Side-chain preferences of a minibinder against a SleB domain-containing protein

A phenylalanine projected from a helix of the target, offering an aromatic ring among aliphatic side chains, with charged residues and a proline-containing loop nearby. The target was a cell wall hydrolase SleB domain-containing protein from Rhodobacterales, possibly a single domain of it. All structures and effects on binding were computed, not measured, and each verdict reflected how a model judged the interface.

Target sequence: MRPLNRPNFQWKCLAEALYFEARGEPVEGQFAVAEVILNRVKSEEFPDSICGVINQGTGRKHACQFSYTCDGKLERVSNLVSYDQMVRIAGVMIDGVSPPLTAGATYYHATSVWPSWARGFENTVTIGAHKFYKPVKKVVKK

Starting minibinder sequence: QPSKKERKALQKKYIAEIRKMIEEGIFKNFPEVDEVFEEFAKGKLTREEFLQTLIKVYDVYKENQ

Modelled complex:
């Protein structure tokens, strides 16, 4: 794989995820979505890199964690002002100077839906149009 | 859906976590970020103002590297 001449590849992955997943959210929601991605990087249940977390499932049929990664389109950024903001938020998050917002959440969903997995998870906070969750600690094996 | 009591408890937890970051010296080489965190911890900024200010301060920092 060829090294990039540009800023960190992981930074670009995070900024794109924020653009497609959170650009219409309040700034707290944008930070919170980024925090979930970084919490996943730290978790053994997920890939250990930002790009890995974001692209999880793209090599498996019907398994994409972030749908824009599988919709067959590259670089559909049409709002450069929003994108520049996501780039800045991604930088803050990667450099570790962000406040904690989600109490360790590793999952989220839009408030407009009710996914079945949410019943087995702890709702930690609601920010903007998203509810944030972490797994309930269990005694039994996974 | 959190109650007023639950929102106050959550805000208190935010402040405690933020003071821990300050105490750990995470911002010692970045005094402008430290100041933004201190202003928020004193209650002088809303969460939105805090986050927007943090983005601006970070942007200036990166321009100067």
């Amino acid at each position: 794989m060829r090294p990039l001449n540009r800023p960190n590849f992981q930074w670009k992955c995070l900024a794109e995820a924020l653009y497609f997943e959170a650009r219409g959210e309040p700034v707290e929601g944008q930070f919170a979505v980024a925090e979930v991605i970084l919490n996943r990087v730290k978790s053994e249940e997920f890939p250990d890199s930002i790009c890995g977390v974001i692209n999880q499932g793209t090599g498996r049929k019907h398994a994409c964690q972030f749908s824009y990664t599988c919709d067959g389109k590259l670089e559909r950024v049409s709002n450069l002002v929003s994108y520049d903001q996501m780039v800045r938020i991604a930088g803050v998050m990667i450099d570790g100077v962000s406040p904690p917002l989600t109490a360790g959440a590793t999952y989220y969903h839009a408030t407009s839906v009710w996914p079945s997995w949410a019943r087995g998870f702890e709702n930690t906070v609601t920010i903007g149009a998203h509810k944030f969750y972490k797994p309930v600690k269990k005694v039994v094996k996974k | 859906q959190p109650s007023k009591k639950e929102r106050k408890a959550l805000q208190k937890k935010y402040i405690a976590e933020i003071r821990k970051m300050i105490e750990e010296g995470i911002f010692k080489n970045f005094p402008e970020v430290d100041e933004v965190f201190e202003e928020f911890a004193k209650g002088k900024l809303t969460r939105e103002e805090f986050l927007q200010t943090l983005i601006k301060v970070y942007d200036v920092y990166k321009e100067n590297q």

The binder's third helix placed Leu51 and Ile55 against that phenylalanine, target Phe31, while its first helix rested on the target loop from Pro99 to Leu101. Binder Arg47 and Asp59 formed salt bridges with target Glu28 and Arg88, respectively. Each round made one mutation in the current lead, the best binder so far, beginning with this design.

In round 1, p.Leu51Ala made predicted binding much weaker. The leucine had lain against target Val27, Glu28 and Phe31, whereas the alanine variant could not be placed reliably. A lone methyl group probably left too much of this surface uncovered.

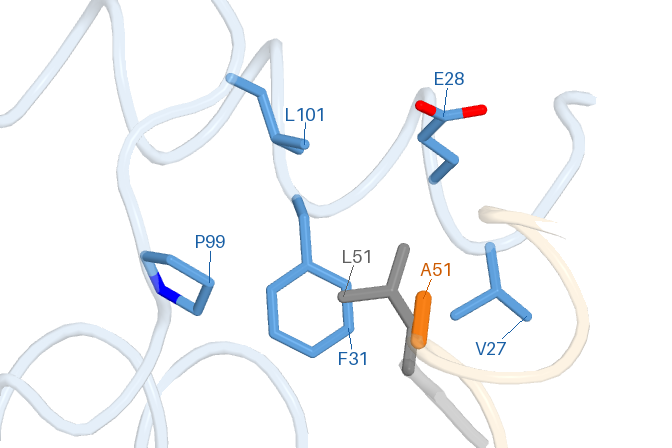
Binder p.Leu51Ala, with the old side chain in gray, the new one in orange, and target residues including Val27, Glu28 and Phe31 in blue. In every panel, a dashed line is a polar contact in that particular model; the text counts only contacts that most of the models share.

Round 2 tested p.Leu51Ile, which was predicted to diminish binding. Leucine's contacts with target Val27, Glu28 and Phe31 again gave way to an uncertain pose. Isoleucine is the same size but branches nearer the backbone, suggesting that shape mattered as well as hydrophobicity.

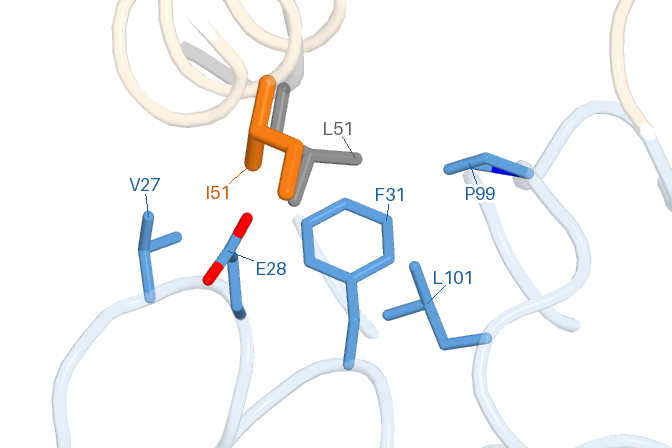
Binder p.Leu51Ile beside target Val27, Glu28 and Phe31.

Round 3 introduced p.Ile55Phe, a large predicted loss. Isoleucine had nestled against target Phe31, Arg88 and Ile89, and no dependable arrangement emerged with phenylalanine. The rigid ring may have fitted poorly in a space suited to a compact side chain.

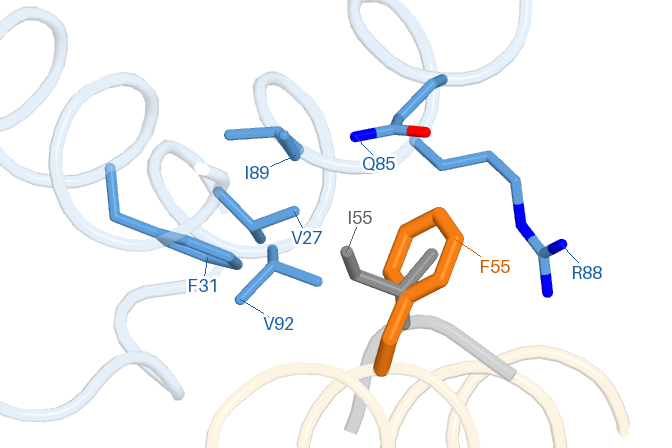
Binder p.Ile55Phe beside target Phe31, Arg88 and Ile89.

In round 4, p.Glu38Tyr on the second helix was predicted to be harmful. Neither side chain kept a lasting contact with the target. Elsewhere, binder Tyr14, Glu48 and Leu51 reached target Pro100, Pro26 and Leu101, respectively, while binder Leu54 left target Val92. These mixed changes offered no clear explanation.

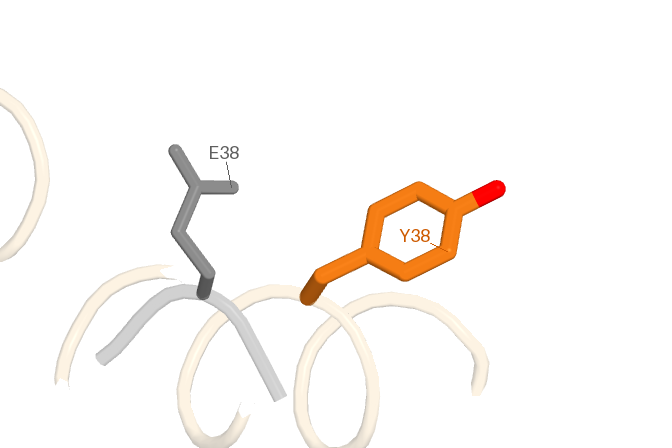
Binder p.Glu38Tyr, with the old binder overlaid on the new pose and no target residue near enough to draw.

With p.Leu54Asn in round 5, predicted binding was weaker. This third-helix leucine had touched target Val92, and the variant's position on the target was uncertain. A short, polar amide presumably could not reproduce leucine's fit against the valine.

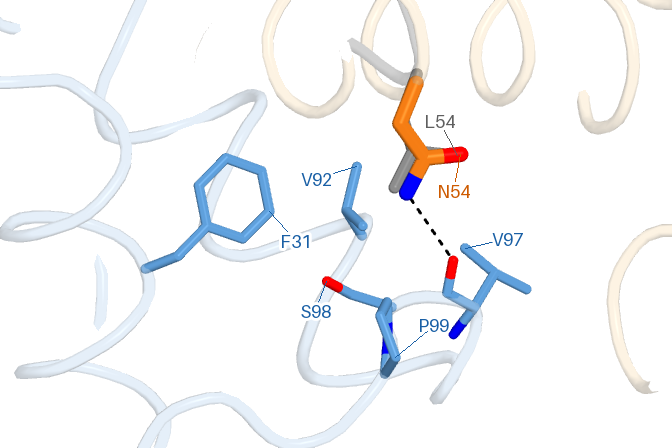
Binder p.Leu54Asn near target Phe31, Val92 and Val97.

In round 6, p.Asp34Gln on the second helix was predicted to boost binding. Neither residue engaged the target consistently, but binder Phe30 now met target Val97, and binder Phe37 met target Val97 and Ser98. Glutamine generally suits helices better than aspartate, so the benefit may have come indirectly through the binder's conformation. This variant became the current lead.

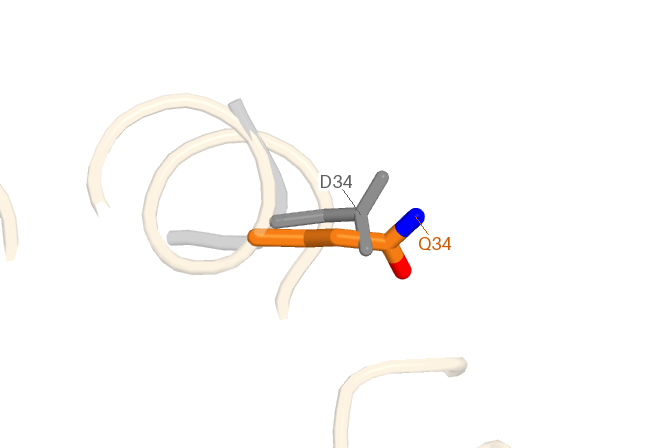
Binder p.Asp34Gln, with no target residue near enough to draw.

Round 7 brought p.Tyr14Trp to the first helix and left predicted binding about the same. Tyrosine had covered target Pro100 and Leu101, while tryptophan retained only Leu101. Either aromatic ring seemed adequate beside this loop, and the mutation was not kept.

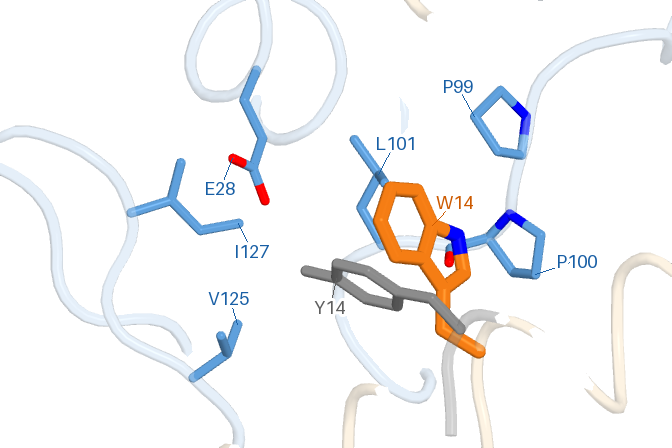
Binder p.Tyr14Trp beside target Pro99, Pro100 and Leu101.

The variant of round 8, p.Leu51Tyr, was far inferior by the score. Tyrosine preserved leucine's contacts with target Val27, Glu28 and Phe31 and exchanged target Pro99 for Leu101. Binder Met21 reached target Pro99, but binder Phe37 left target Val97, and binder Tyr58 lost its hydrogen bond to the backbone of target Gly91. Accommodating the larger ring may have disturbed the fit further along the interface.

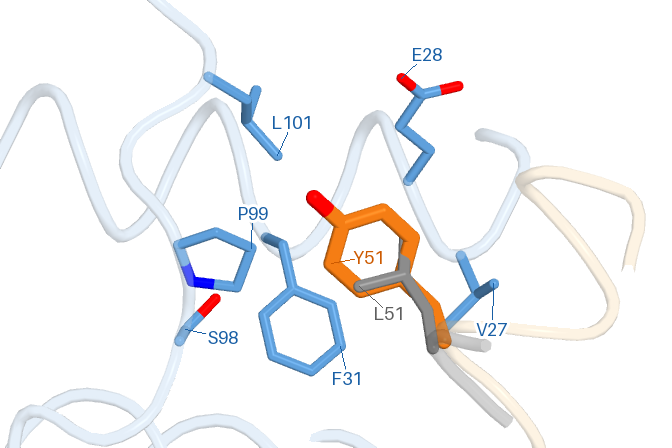
Binder p.Leu51Tyr among target Val27, Glu28, Phe31 and Leu101.

In round 9, p.Ile55Asn was predicted to diminish binding sharply. Isoleucine had rested on target Phe31, Arg88 and Ile89, whereas asparagine yielded no trustworthy pose. Its amide was probably a poor match in both shape and polarity for this largely nonpolar patch.

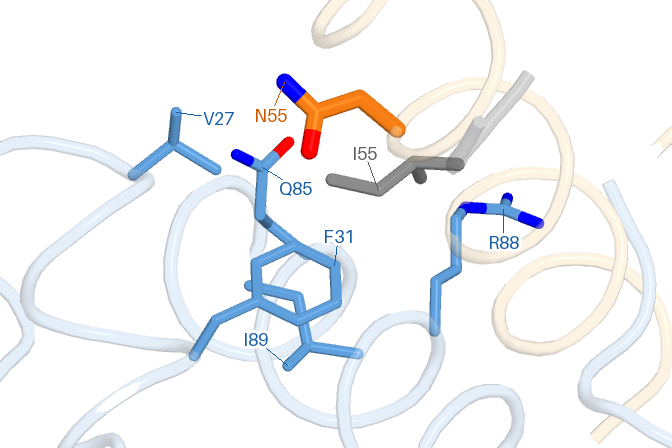
Binder p.Ile55Asn overlaid on the earlier design's pose, near target Phe31, Arg88 and Ile89.

Round 10 made p.Pro2Ala near the binder's amino terminus, a predicted loss. Neither proline nor alanine held a persistent contact with the target, so the contacts did not account for the result.

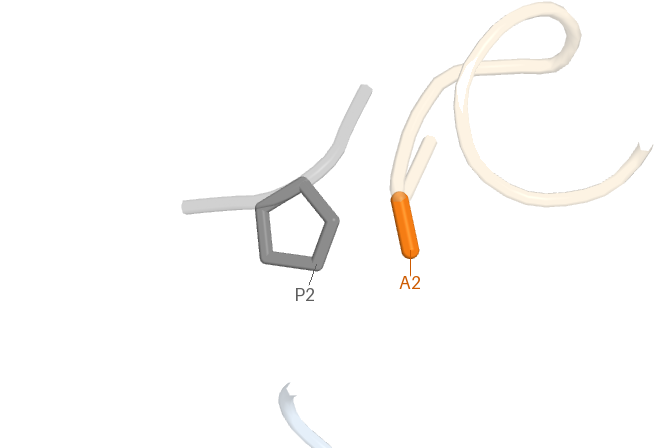
Binder p.Pro2Ala, with the old binder overlaid on the new pose and no target residue within drawing range.

In round 11, p.Gln52Glu on the third helix was predicted to be harmless, though no improvement. Glutamine had leaned on target Val27, which glutamate only grazed. The added charge and lighter contact appeared tolerable, and the current lead stayed unchanged.

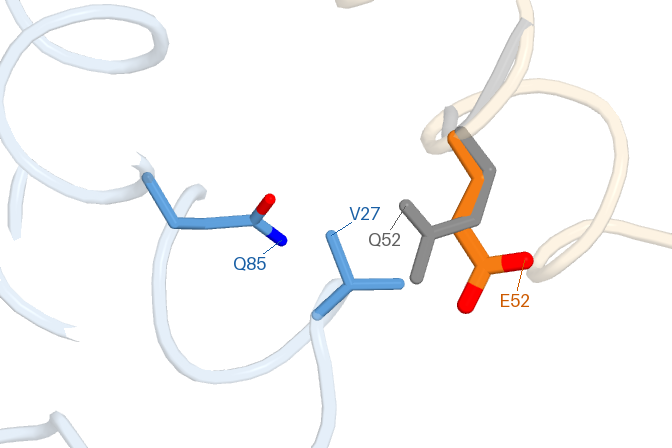
Binder p.Gln52Glu near target Val27 and Gln85.

Round 12 introduced p.Phe50Tyr on the same helix, and predicted binding was much stronger. Phenylalanine had touched target Pro99, yet tyrosine had no regular target partner, and the binder shifted on the target. Binder Pro2 gained target Thr124, binder Met21 gained target Val97, and binder Glu17 moved from target Pro100 to Pro99. Binder Phe30 and Phe37 both released target Val97. The added hydroxyl may therefore have acted by favoring a different seating of the whole binder. The current lead became p.Asp34Gln+p.Phe50Tyr.

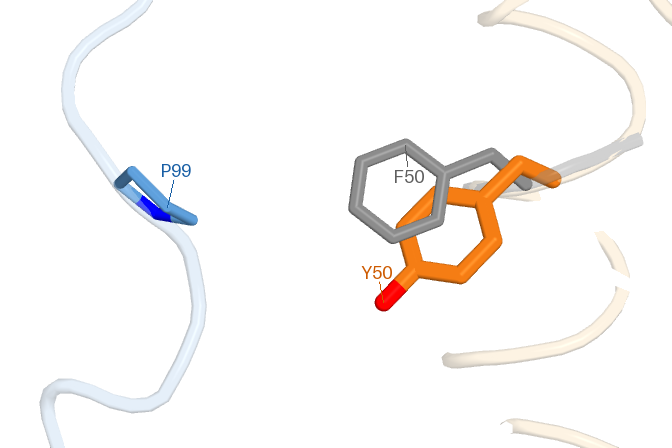
Binder p.Phe50Tyr near target Pro99.

The loop mutation p.Phe27Leu, in round 13, was predicted to be helpful. Phenylalanine had pressed against target Val97, which the smaller leucine merely brushed. Binder Arg47 gained packing against target Glu28, while binder Leu54 and Val60 parted from target Phe31 and Val92, respectively. The contacts did not clearly explain the gain. The mutation joined the earlier two in the current lead.

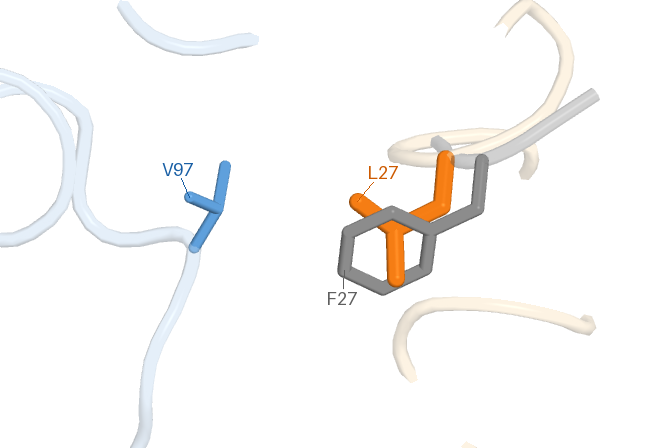
Binder p.Phe27Leu beside target Val97.

Round 14 tested p.Ile55Met and gave a large predicted loss. Methionine touched the same target residues as isoleucine did in the current lead: Val27, Phe31, Gln85 and Ile89. However, the pose moved, separating binder Pro2 from target Thr124 and binder Val60 from target Arg88, and returning binder Glu17 to target Pro100. New salt bridges from binder Asp59 and Lys62 to target Arg88 and Asp95, respectively, did not compensate. Isoleucine's compact branching probably seated the helix better than a long, flexible chain could.

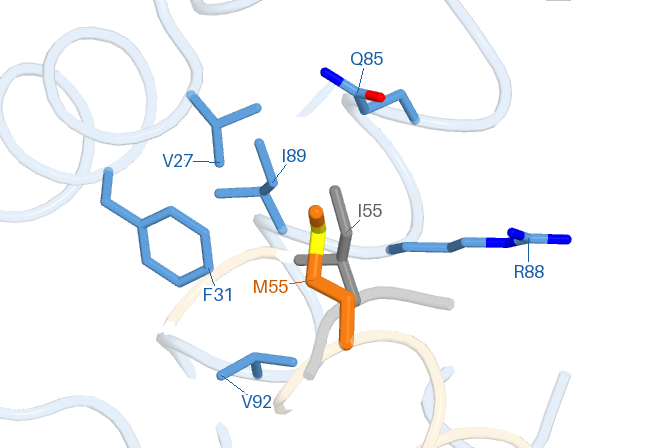
Binder p.Ile55Met among target Val27, Phe31, Gln85 and Ile89.

Predicted binding was essentially unchanged by p.Ile26Met in round 15. This loop isoleucine had only skimmed target Met1 and Val97, while methionine settled against Val97. The closer contact brought no evident advantage, and the mutation was not carried forward.

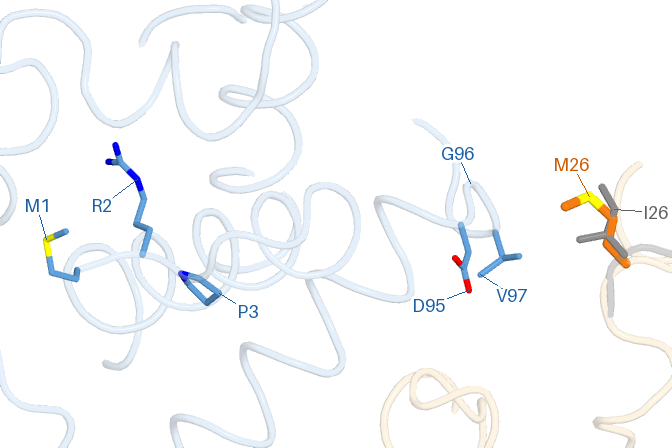
Binder p.Ile26Met near target Met1, Gly96 and Val97.

In round 16, p.Leu51Phe was predicted to be very harmful. Phenylalanine kept leucine's contacts with target Glu28 and Phe31 and added target Val27 and Leu101. Among other changes, binder Tyr14 gained a hydrogen bond to target Glu28, but it and binder Glu17 lost target Pro99, and binder Pro2 lost target Thr124. Since tyrosine had also fared badly here, the ring itself was a likelier problem than the hydroxyl.

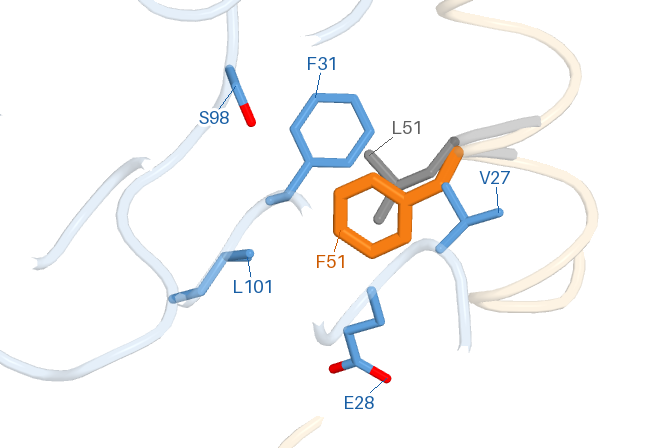
Binder p.Leu51Phe among target Val27, Glu28, Phe31 and Leu101.

Round 17 introduced p.Leu54Ile, which was inferior by the score. Leucine's contact with target Val92 disappeared without a replacement at that position, although binder Leu27 gained target Val97. Together with the asparagine result, this suggested that the position favored leucine's particular nonpolar reach.

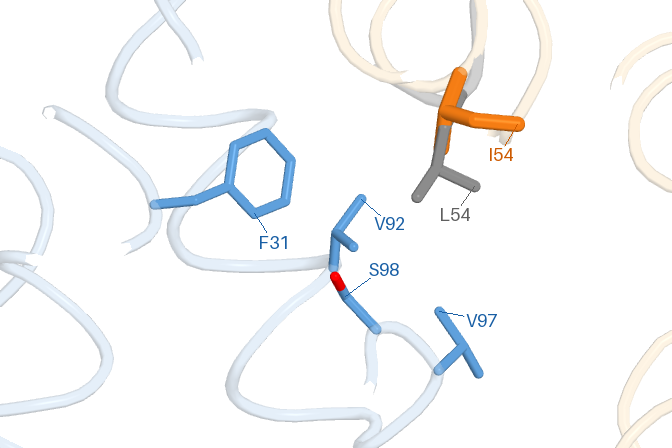
Binder p.Leu54Ile near target Phe31, Val92 and Val97.

The best design overall was p.Phe27Leu+p.Asp34Gln+p.Phe50Tyr. Its predicted binding was much stronger than that of the starting design, and its interface was modelled with confidence.

Final minibinder sequence: QPSKKERKALQKKYIAEIRKMIEEGILKNFPEVQEVFEEFAKGKLTREEYLQTLIKVYDVYKENQ

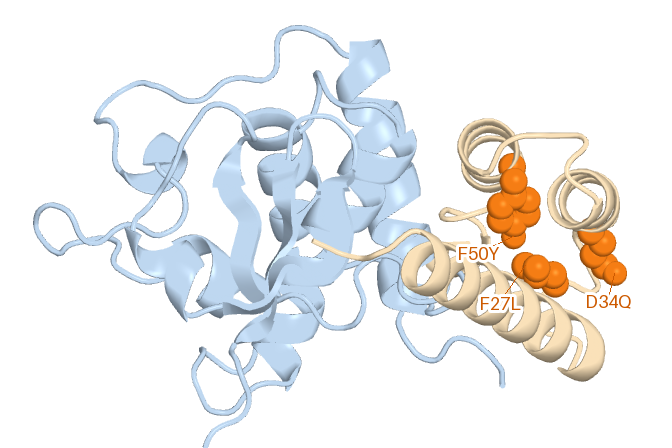
The whole final complex, with the target in pale blue, the binder in pale orange, and the side chains changed by p.Phe27Leu+p.Asp34Gln+p.Phe50Tyr as orange spheres.

The predictions favored a closely fitted aliphatic face on the binder's third helix: Leu51 against target Glu28 and Phe31, Leu54 against target Val92, and Ile55 against target Val27, Phe31, Gln85 and Ile89. Beside the target's proline-containing loop, binder position 14 accepted tyrosine or tryptophan. Polar contacts flanked the core in the final model, with binder Arg47 forming a salt bridge to target Glu28, and binder Tyr58 and Tyr61 hydrogen bonding to target Asp95 and Asp84, respectively, although these three binder positions were never varied.

The predicted gains came from binder positions that ended with little or no direct contact: leucine at 27, glutamine at 34 and, most strongly, tyrosine at 50. The predictions thus favored adjusting the surroundings while retaining binder Pro2, Glu38 and the aliphatic core. Within that core, they argued against alanine or aromatic rings at 51, a ring or flexible methionine at 55, asparagine at 54 or 55, and even the exchange of leucine for isoleucine at 51 or 54.